The target is a PemK-like protein, a relative of the toxins in bacterial toxin-antitoxin systems.

Target sequence: MMEFNIFDILYVKTNVNTSARSHVQQIERPVVIIQNDSGNKFAPTLIVMCLTSKIKKVEQPTHEVIKASKSNGLKCDSMVLGEQIFTIDKRDVVEKWGNIDNEEDRLLVEKCFLANLYGKKKIRVEELA

The site lies near its C-terminus. One part is a helical face, where acidic E103, E104, D105 and E110 sit alongside L107, L108 and K111. The other is the tail from K122 to L128, which offers backbone hydrogen bonds and nonpolar side chains.

The starting binder is a 70-residue minibinder: GIEERIRALYRRFLRAFLRYYERNGLLSDPERFRRGLRRLTRLFRRLIRASRRGEPPYVDYDEVFDIFRQ

Here is the predicted structure of the unmutated complex.
């Protein structure tokens, strides 16, 4: 059974909607886990943010580039899309590519997630876990 | 308390700063390294002083990454 940890980089293939009248966009792409490890162990689902190799609109506060490395398993430098948060079924995970294991990049992922609430605003220290 | 949270945050920022310098080959530039460390220490002191004045300490992640990149 595959183990999941916060900041894992996964390749996923999800079927969001199979309506006969529309082609539901199947998401096939890398994602980063932003769910805590208690949830990662016990829930049937994962909370993730999408990654893209199409690096555009880098000025958006929910967007930050993560450099590819052996430890994170990214195929190329990829941009976090912090505004694209999804709950996915663990069965939709094709494979684990790696983990973001350095503090600089973990801070970038955290920044992208928090930007959904704060944009570019300063954050009170007591609001950080 | 709040000061311990600020210290924990400073340790995270310091680890990230060192990782940035390592990944970009900057550890061999001691003047730049000392400059960045002084700026990070100054940021930490500012948070502590605000807390001691009864003011909420605020962190700006863009300022932190500007320190790394300078």
């Amino acid at each position: 059974m595959m183990e999941f940890n916060i900041f894992d980089i996964l390749y996923v293939k999800t079927n969001v909607n199979t309506s006969a009248r529309s082609h539901v966009q199947q998401i096939e792409r890398p994602v980063v886990i932003i769910q805590n490890d208690s949830g990662n162990k016990f829930a049937p689902t994962l909370i993730v943010m999408c990654l893209t190799s199409k690096i555009k609109k880098v000025e958006q506060p929910t967007h930050e580039v993560i450099k590819a490395s052996k430890s994170n398993g990214l195929k190329c430098d990829s941009m976090v899309l912090g505004e694209q948060i999804f709950t996915i079924d663990k069965r939709d995970v094709v494979e684990k590519w790696g983990n973001i294991d350095n503090e600089e990049d973990r801070l970038l992922v955290e920044k992208c997630f928090l930007a959904n609430l704060y944009g570019k605003k300063k954050i009170r220290v007591e609001e950080l876990a | 308390g709040i000061e311990e949270r600020i210290r924990a945050l400073y340790r995270r920022f310091l680890r990230a700063f060192l990782r940035y310098y390592e990944r970009n080959g900057l550890l061999s530039d001691p003047e730049r390294f000392r400059r960045g460390l002084r700026r990070l220490t100054r940021l930490f002191r500012r948070l502590i002083r605000a807390s001691r004045r009864g003011e909420p300490p605020y962190v700006d992640y863009d300022e932190v990454f500007d320190i790394f990149r300078q």

Its arginine-rich first helix runs from the target's tail across the acidic patch. Its loop at positions 56 to 60 lies along the tail, and its third helix meets the helical face. All structures and binding effects described here come from prediction, and none has been measured. Each round is compared with the parent sequence, the best design up to that point.

## Round 1: V59F

V59F leaves predicted binding about the same. This loop residue keeps its backbone hydrogen bond and packing with target I123, and the larger ring also reaches target V125 and L128. The extra nonpolar contact brings no clear benefit, and the parent sequence stays.

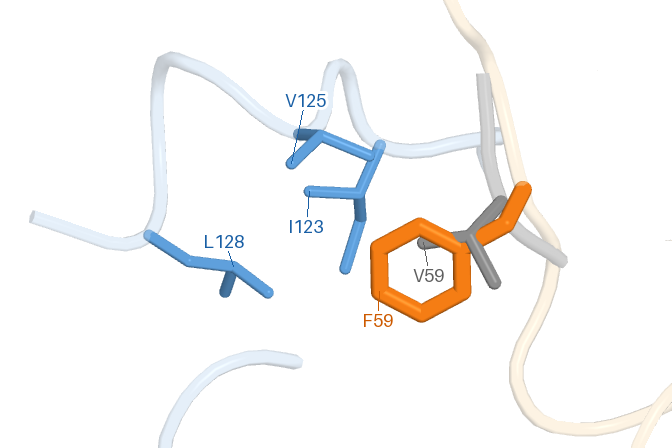
V59F beside target I123, V125 and L128, with the old side chain gray, the new one orange and the target's residues blue. The close-ups each come from a single predicted structure, whose polar contacts are dashed; the text goes by what most predictions agree on, which may be fewer bonds.

## Round 2: I2T

The I2T variant ranks level with the parent sequence and is not kept. Near the start of helix 1, isoleucine packs against target V125 and E126, whereas threonine hydrogen-bonds to E126. The polar contact may make up for the lost packing.

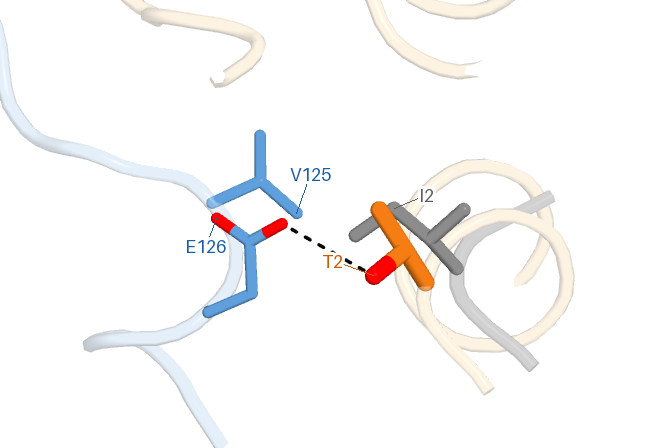
I2T with target V125 and E126.

## Round 3: A16Q/R19M/D62G

A16Q/R19M/D62G ranks far lower, with no reliable binding pose. In the parent sequence, binder A16 sits against target E103 and E104, R19 touches target N102, and D62 forms salt bridges with target K111 and K120. Crowding at position 16 or the lost charges could be responsible, but the edits cannot be separated.

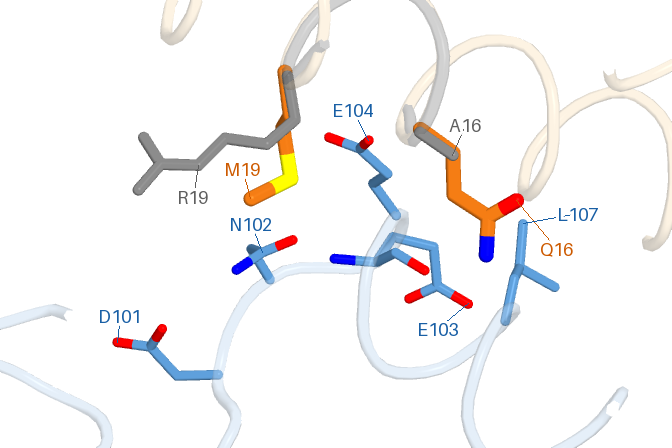
A16Q and R19M laid onto the parent's pose, near target N102, E103 and E104.

## Round 4: I6T

I6T is computed to be unfavorable and is dropped. Binder I6, in helix 1, packs against target V125, and the variant has no dependable pose to inspect. A smaller, polar side chain plausibly makes a poor partner for valine, and threonine may also weaken the helix.

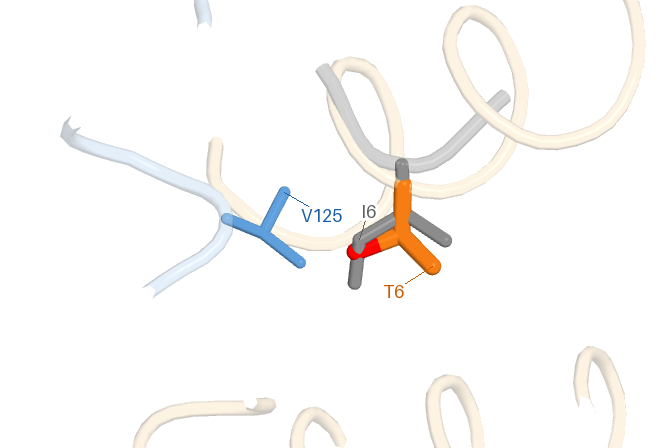
I6T next to target V125.

## Round 5: L47M/P57V/V59F

L47M/P57V/V59F is predicted to stabilize the complex greatly, and it becomes the parent sequence. In the loop, V57 retains proline's backbone hydrogen bond and packing with target V125, and adds both kinds of contact with target E126. Unlike proline, valine has a backbone NH and favors an extended chain, which may suit pairing with the tail.

Binder F59 again covers target I123, V125 and L128, while position 47 in helix 2 only grazes V125 before and after. Binder Y61 loses its hydrogen bond to target E110 but gains packing on L107 and L114. Since V59F alone changed little, the gain seems to need at least one of the other edits, possibly in combination with it.

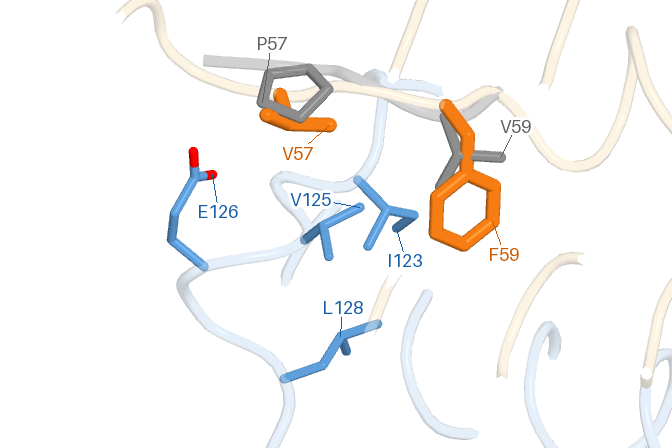
P57V and V59F along target I123, V125, E126 and L128.

## Round 6: D60S

D60S gives a better predicted binder and is carried forward. The loop aspartate rests against target K122, which serine hardly reaches. Removing an acid beside a lysine is not an obvious gain, and the contacts do not explain it.

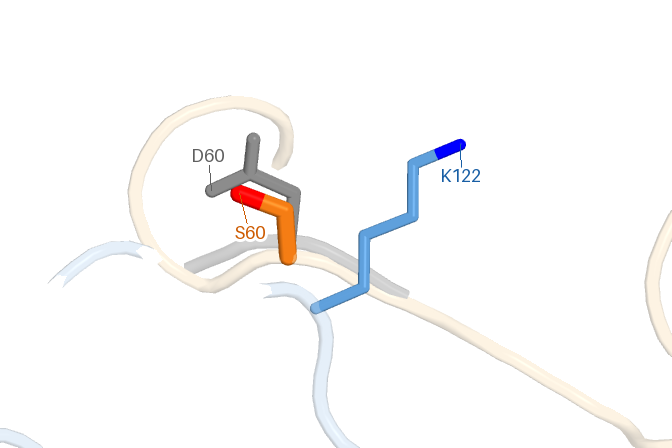
D60S beside target K122.

## Round 7: R15K/P56D/Y61L

With R15K/P56D/Y61L, the design ranks far below the parent sequence. Binder K15 still touches target E103 but lacks arginine's salt bridge. Position 56 trades packing on target R124 for a negative charge close to target E126. In helix 3, L61 holds on to target K111 and I123 but loses L107 and L114. Each change could contribute, and a few new contacts from helix 1 evidently do not compensate.

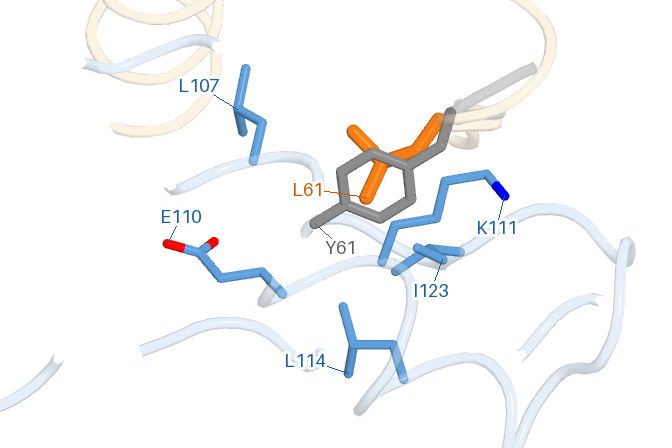
Y61L among target L107, E110, K111, L114 and I123.

## Round 8: Y58E

Y58E is predicted to destabilize the complex, so tyrosine stays. Both side chains lie against target K122 and R124. Glutamate looks like a natural partner for these basic residues, yet it forms no salt bridge. The broad aromatic ring probably covers their long side chains better.

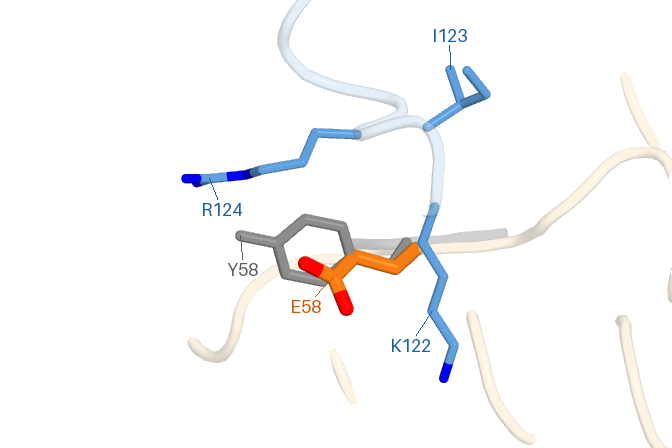
Y58E with target K122, I123 and R124.

## Round 9: Y61A

Y61A is computed to be strongly unfavorable, and the variant cannot be placed on the target with confidence. Binder Y61 packs among target L107, K111, L114 and I123, bridging the helical face and the tail. A methyl group would leave that space largely empty. The need for a large side chain here also fits the leucine variant in round 7.

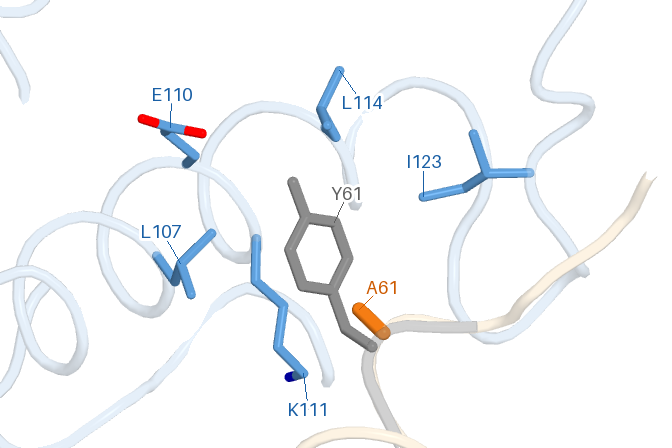
Y61A amid target L107, E110, K111, L114 and I123.

## Round 10: F59M

F59M makes little difference to predicted binding, and F59 is retained. Methionine preserves the backbone hydrogen bond to target I123 but loses the ring's packing on I123, V125 and L128. Together with round 1, this suggests that the backbone pairing matters more than which of these nonpolar side chains is present.

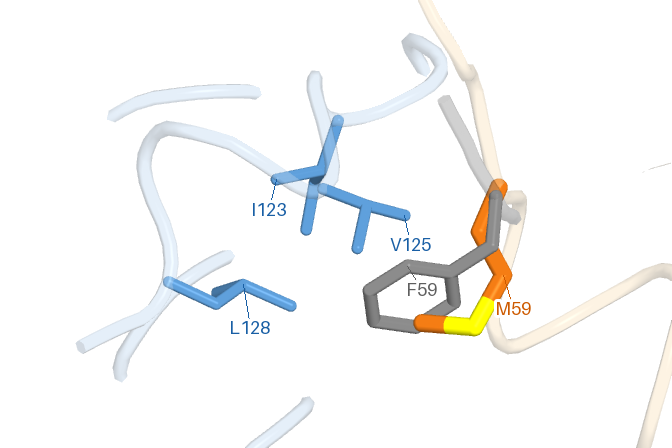
F59M near target I123, V125 and L128.

## Round 11: A16D/V57L/F59I

A16D/V57L/F59I is a much poorer predicted binder, with no trustworthy pose. An aspartate at binder position 16 would face target E103 and E104, making charge repulsion a plausible cause. The other edits alter the loop residues paired with target V125 and I123, so the loss cannot be assigned to A16D alone.

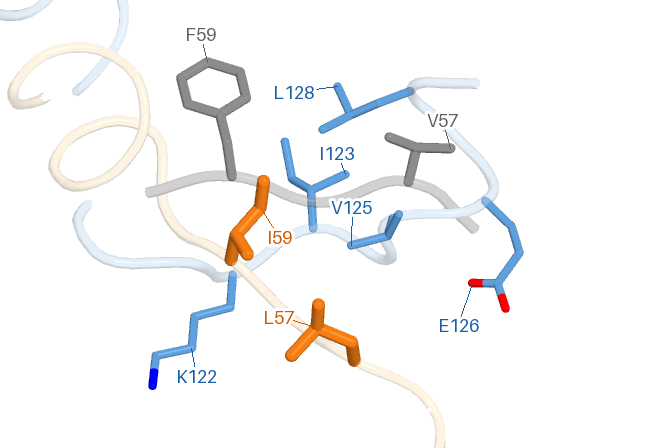
V57L and F59I along target K122, I123, V125, E126 and L128.

## Round 12: F13V/A16M/R23P

F13V/A16M/R23P ranks far lower and yields no convincing pose. Valine shortens the binder side chain that packs on target L107, and methionine adds bulk against target E103 and E104. Proline removes R23's salt bridges to target E104 and D105 and may distort helix 1. Every replacement of A16 has accompanied a large predicted loss, though always alongside other edits.

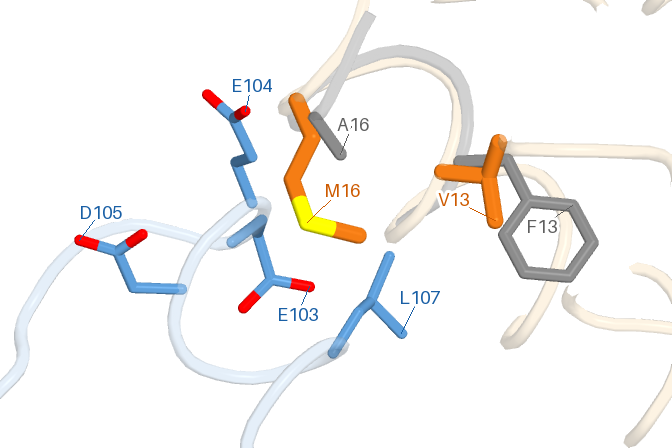
F13V and A16M laid onto the parent's pose, by target E103, E104, D105 and L107.

## Round 13: I2V

I2V is computed to be favorable and joins the parent sequence. Valine packs against target E126 just as isoleucine does. Elsewhere, binder R12 gains contact with target L107, V57 loses its packing on E126, and D62 comes near the like-charged target E64. These mixed shifts offer no clear reason for the gain.

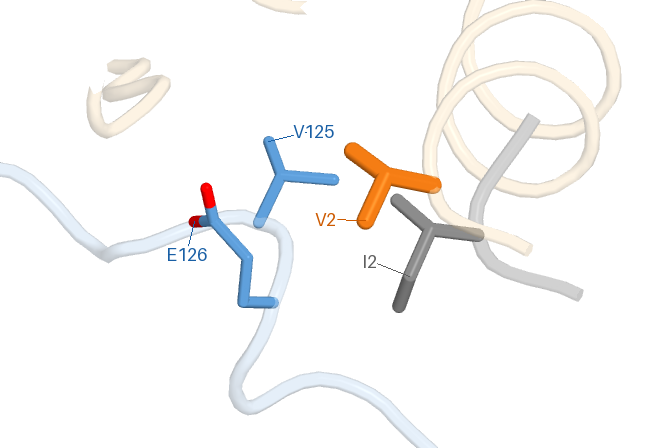
I2V by target V125 and E126.

## Round 14: R5I/F17M/Y58E

R5I/F17M/Y58E ranks lower than the parent sequence. In helix 1, R5 hydrogen-bonds to the backbone of target E126 and L128, whereas I5 packs on target V125 and A129. Binder position 17 has no lasting target contact in either form. E58 still lies against target K122 and R124, and its predicted cost in round 8 makes it a likely contributor.

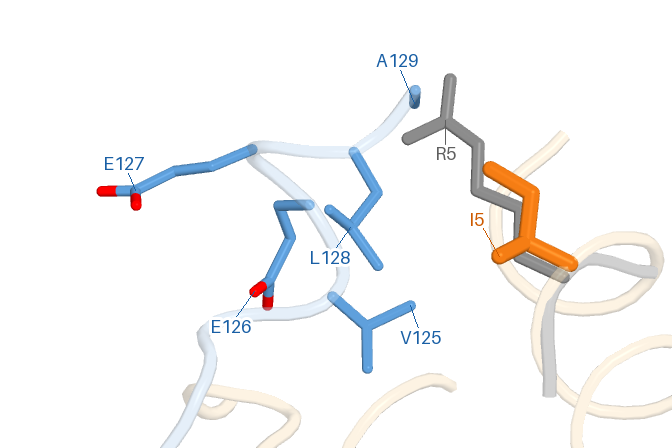
R5I beside the target's tail, V125 to A129.

## Round 15: R45A/S51N/Y58E

R45A/S51N/Y58E is predicted to destabilize the complex severely. Binder positions 45 and 51, in helix 2, make no persistent target contact before or after, and E58 again replaces the ring against target K122 and R124. The drop is larger than for Y58E alone on an earlier parent sequence, a difference the contacts leave unexplained.

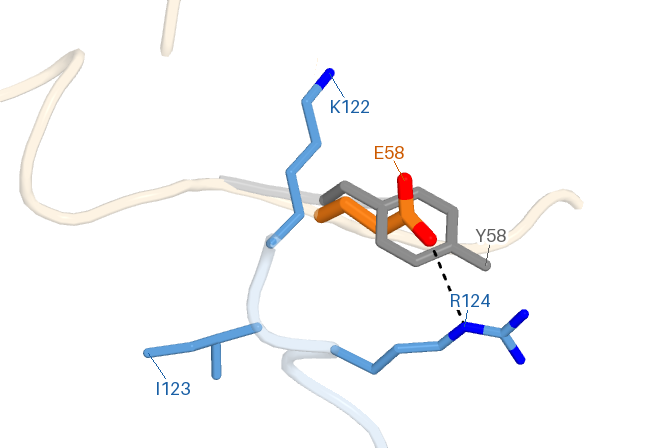
Y58E against target K122, I123 and R124.

## Round 16: R5I

R5I alone is computed to be roughly neutral and is not adopted. Hydrogen bonds to the backbone of target E126 and L128 again give way to packing on V125 and A129. The end of the tail seems to accept either kind of contact, which points to Y58E or F17M as the source of the loss in round 14.

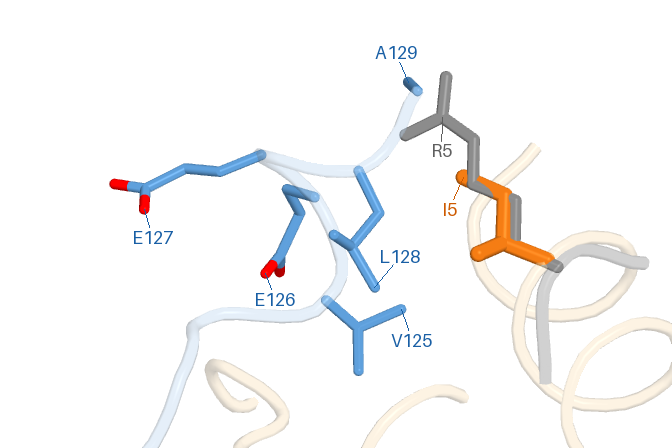
R5I with target V125, E126, E127, L128 and A129.

## Round 17: R45A

For R45A, the ranking is essentially unchanged, and the parent sequence stands. Neither side chain holds a contact with the target. This suggests that the loss in round 15 comes from Y58E, S51N or the edits acting together.

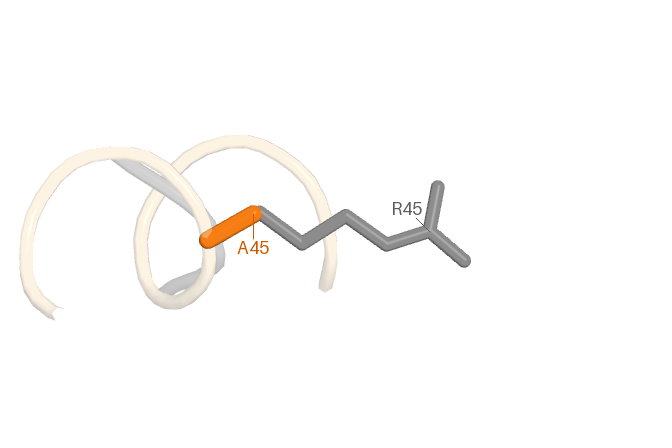
R45A, with no target residue near enough to be drawn.

## Round 18: E4A/R5I/A8R

E4A/R5I/A8R ranks about even with the parent sequence and is not kept. Binder position 4 stays clear of the target, and I5 packs on target V125 and A129. Position 8, which had no steady contact as alanine, now hydrogen-bonds to the backbone of target L128, much as R5 did. Meanwhile, binder V57 loses its hydrogen bond to target E126 and F59 loses packing on I123 and V125, so gains and losses may cancel.

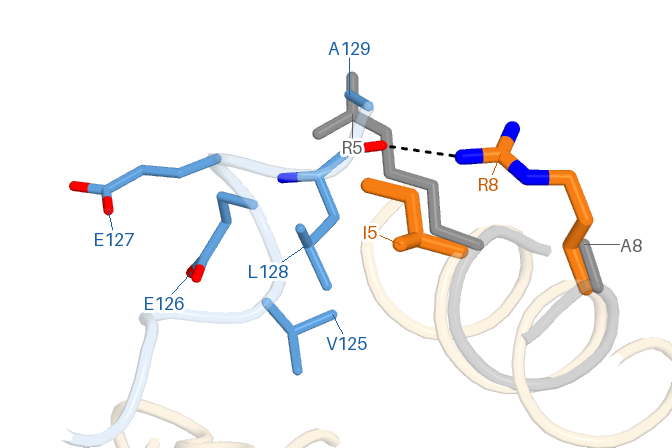
R5I and A8R alongside target residues V125 to A129.

## The best design

The best design is the parent sequence from round 13, carrying I2V/L47M/P57V/V59F/D60S. It ranks far above the starting binder, and its interface is predicted with confidence.

Final sequence: GVEERIRALYRRFLRAFLRYYERNGLLSDPERFRRGLRRLTRLFRRMIRASRRGEPVYFSYDEVFDIFRQ

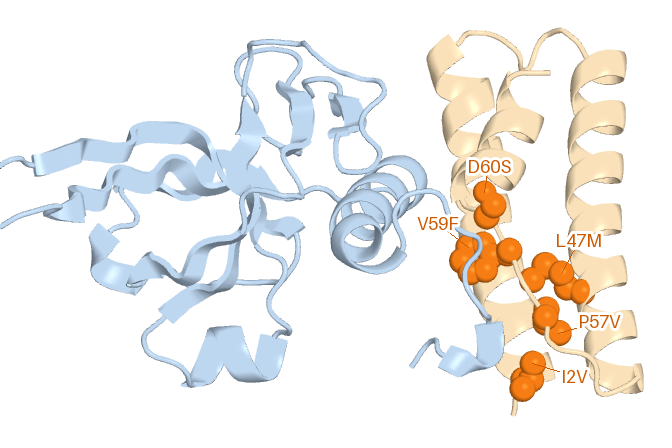
The whole final complex, with the target pale blue, the binder pale orange and the side chains that differ from the start as orange spheres.

## What the predictions favor

Along the target's tail, the predictions favor a binder loop that pairs backbone to backbone with I123 and V125 through positions 59 and 57. Valine at 57 belongs to the largest gain, though it was never tested alone, while 59 tolerates valine, phenylalanine or methionine in the backgrounds tried. Tyrosine is preferred to glutamate at 58, over target K122 and R124, and serine to aspartate at 60. In helix 1, valine is favored over isoleucine at 2 and isoleucine over threonine at 6, while 5 accepts arginine or isoleucine.

On the helical face, the clearest preference is for a large side chain at binder position 61, where tyrosine spans target L107, K111, L114 and I123. Binder F13 and F65 add aromatic packing on L107, and D62 pairs with K111. Binder R12, R15 and R23 form salt bridges across the acidic patch, with small A16 lying against E103 and E104. Apart from Y61, support for these residues comes only from modelled contacts or combined edits.

The predictions argue most directly against alanine at binder position 61, glutamate at 58 and threonine at 6. With less certainty, they discourage bulk or negative charge at 16, an acid at 56 near target E126, and proline within helix 1.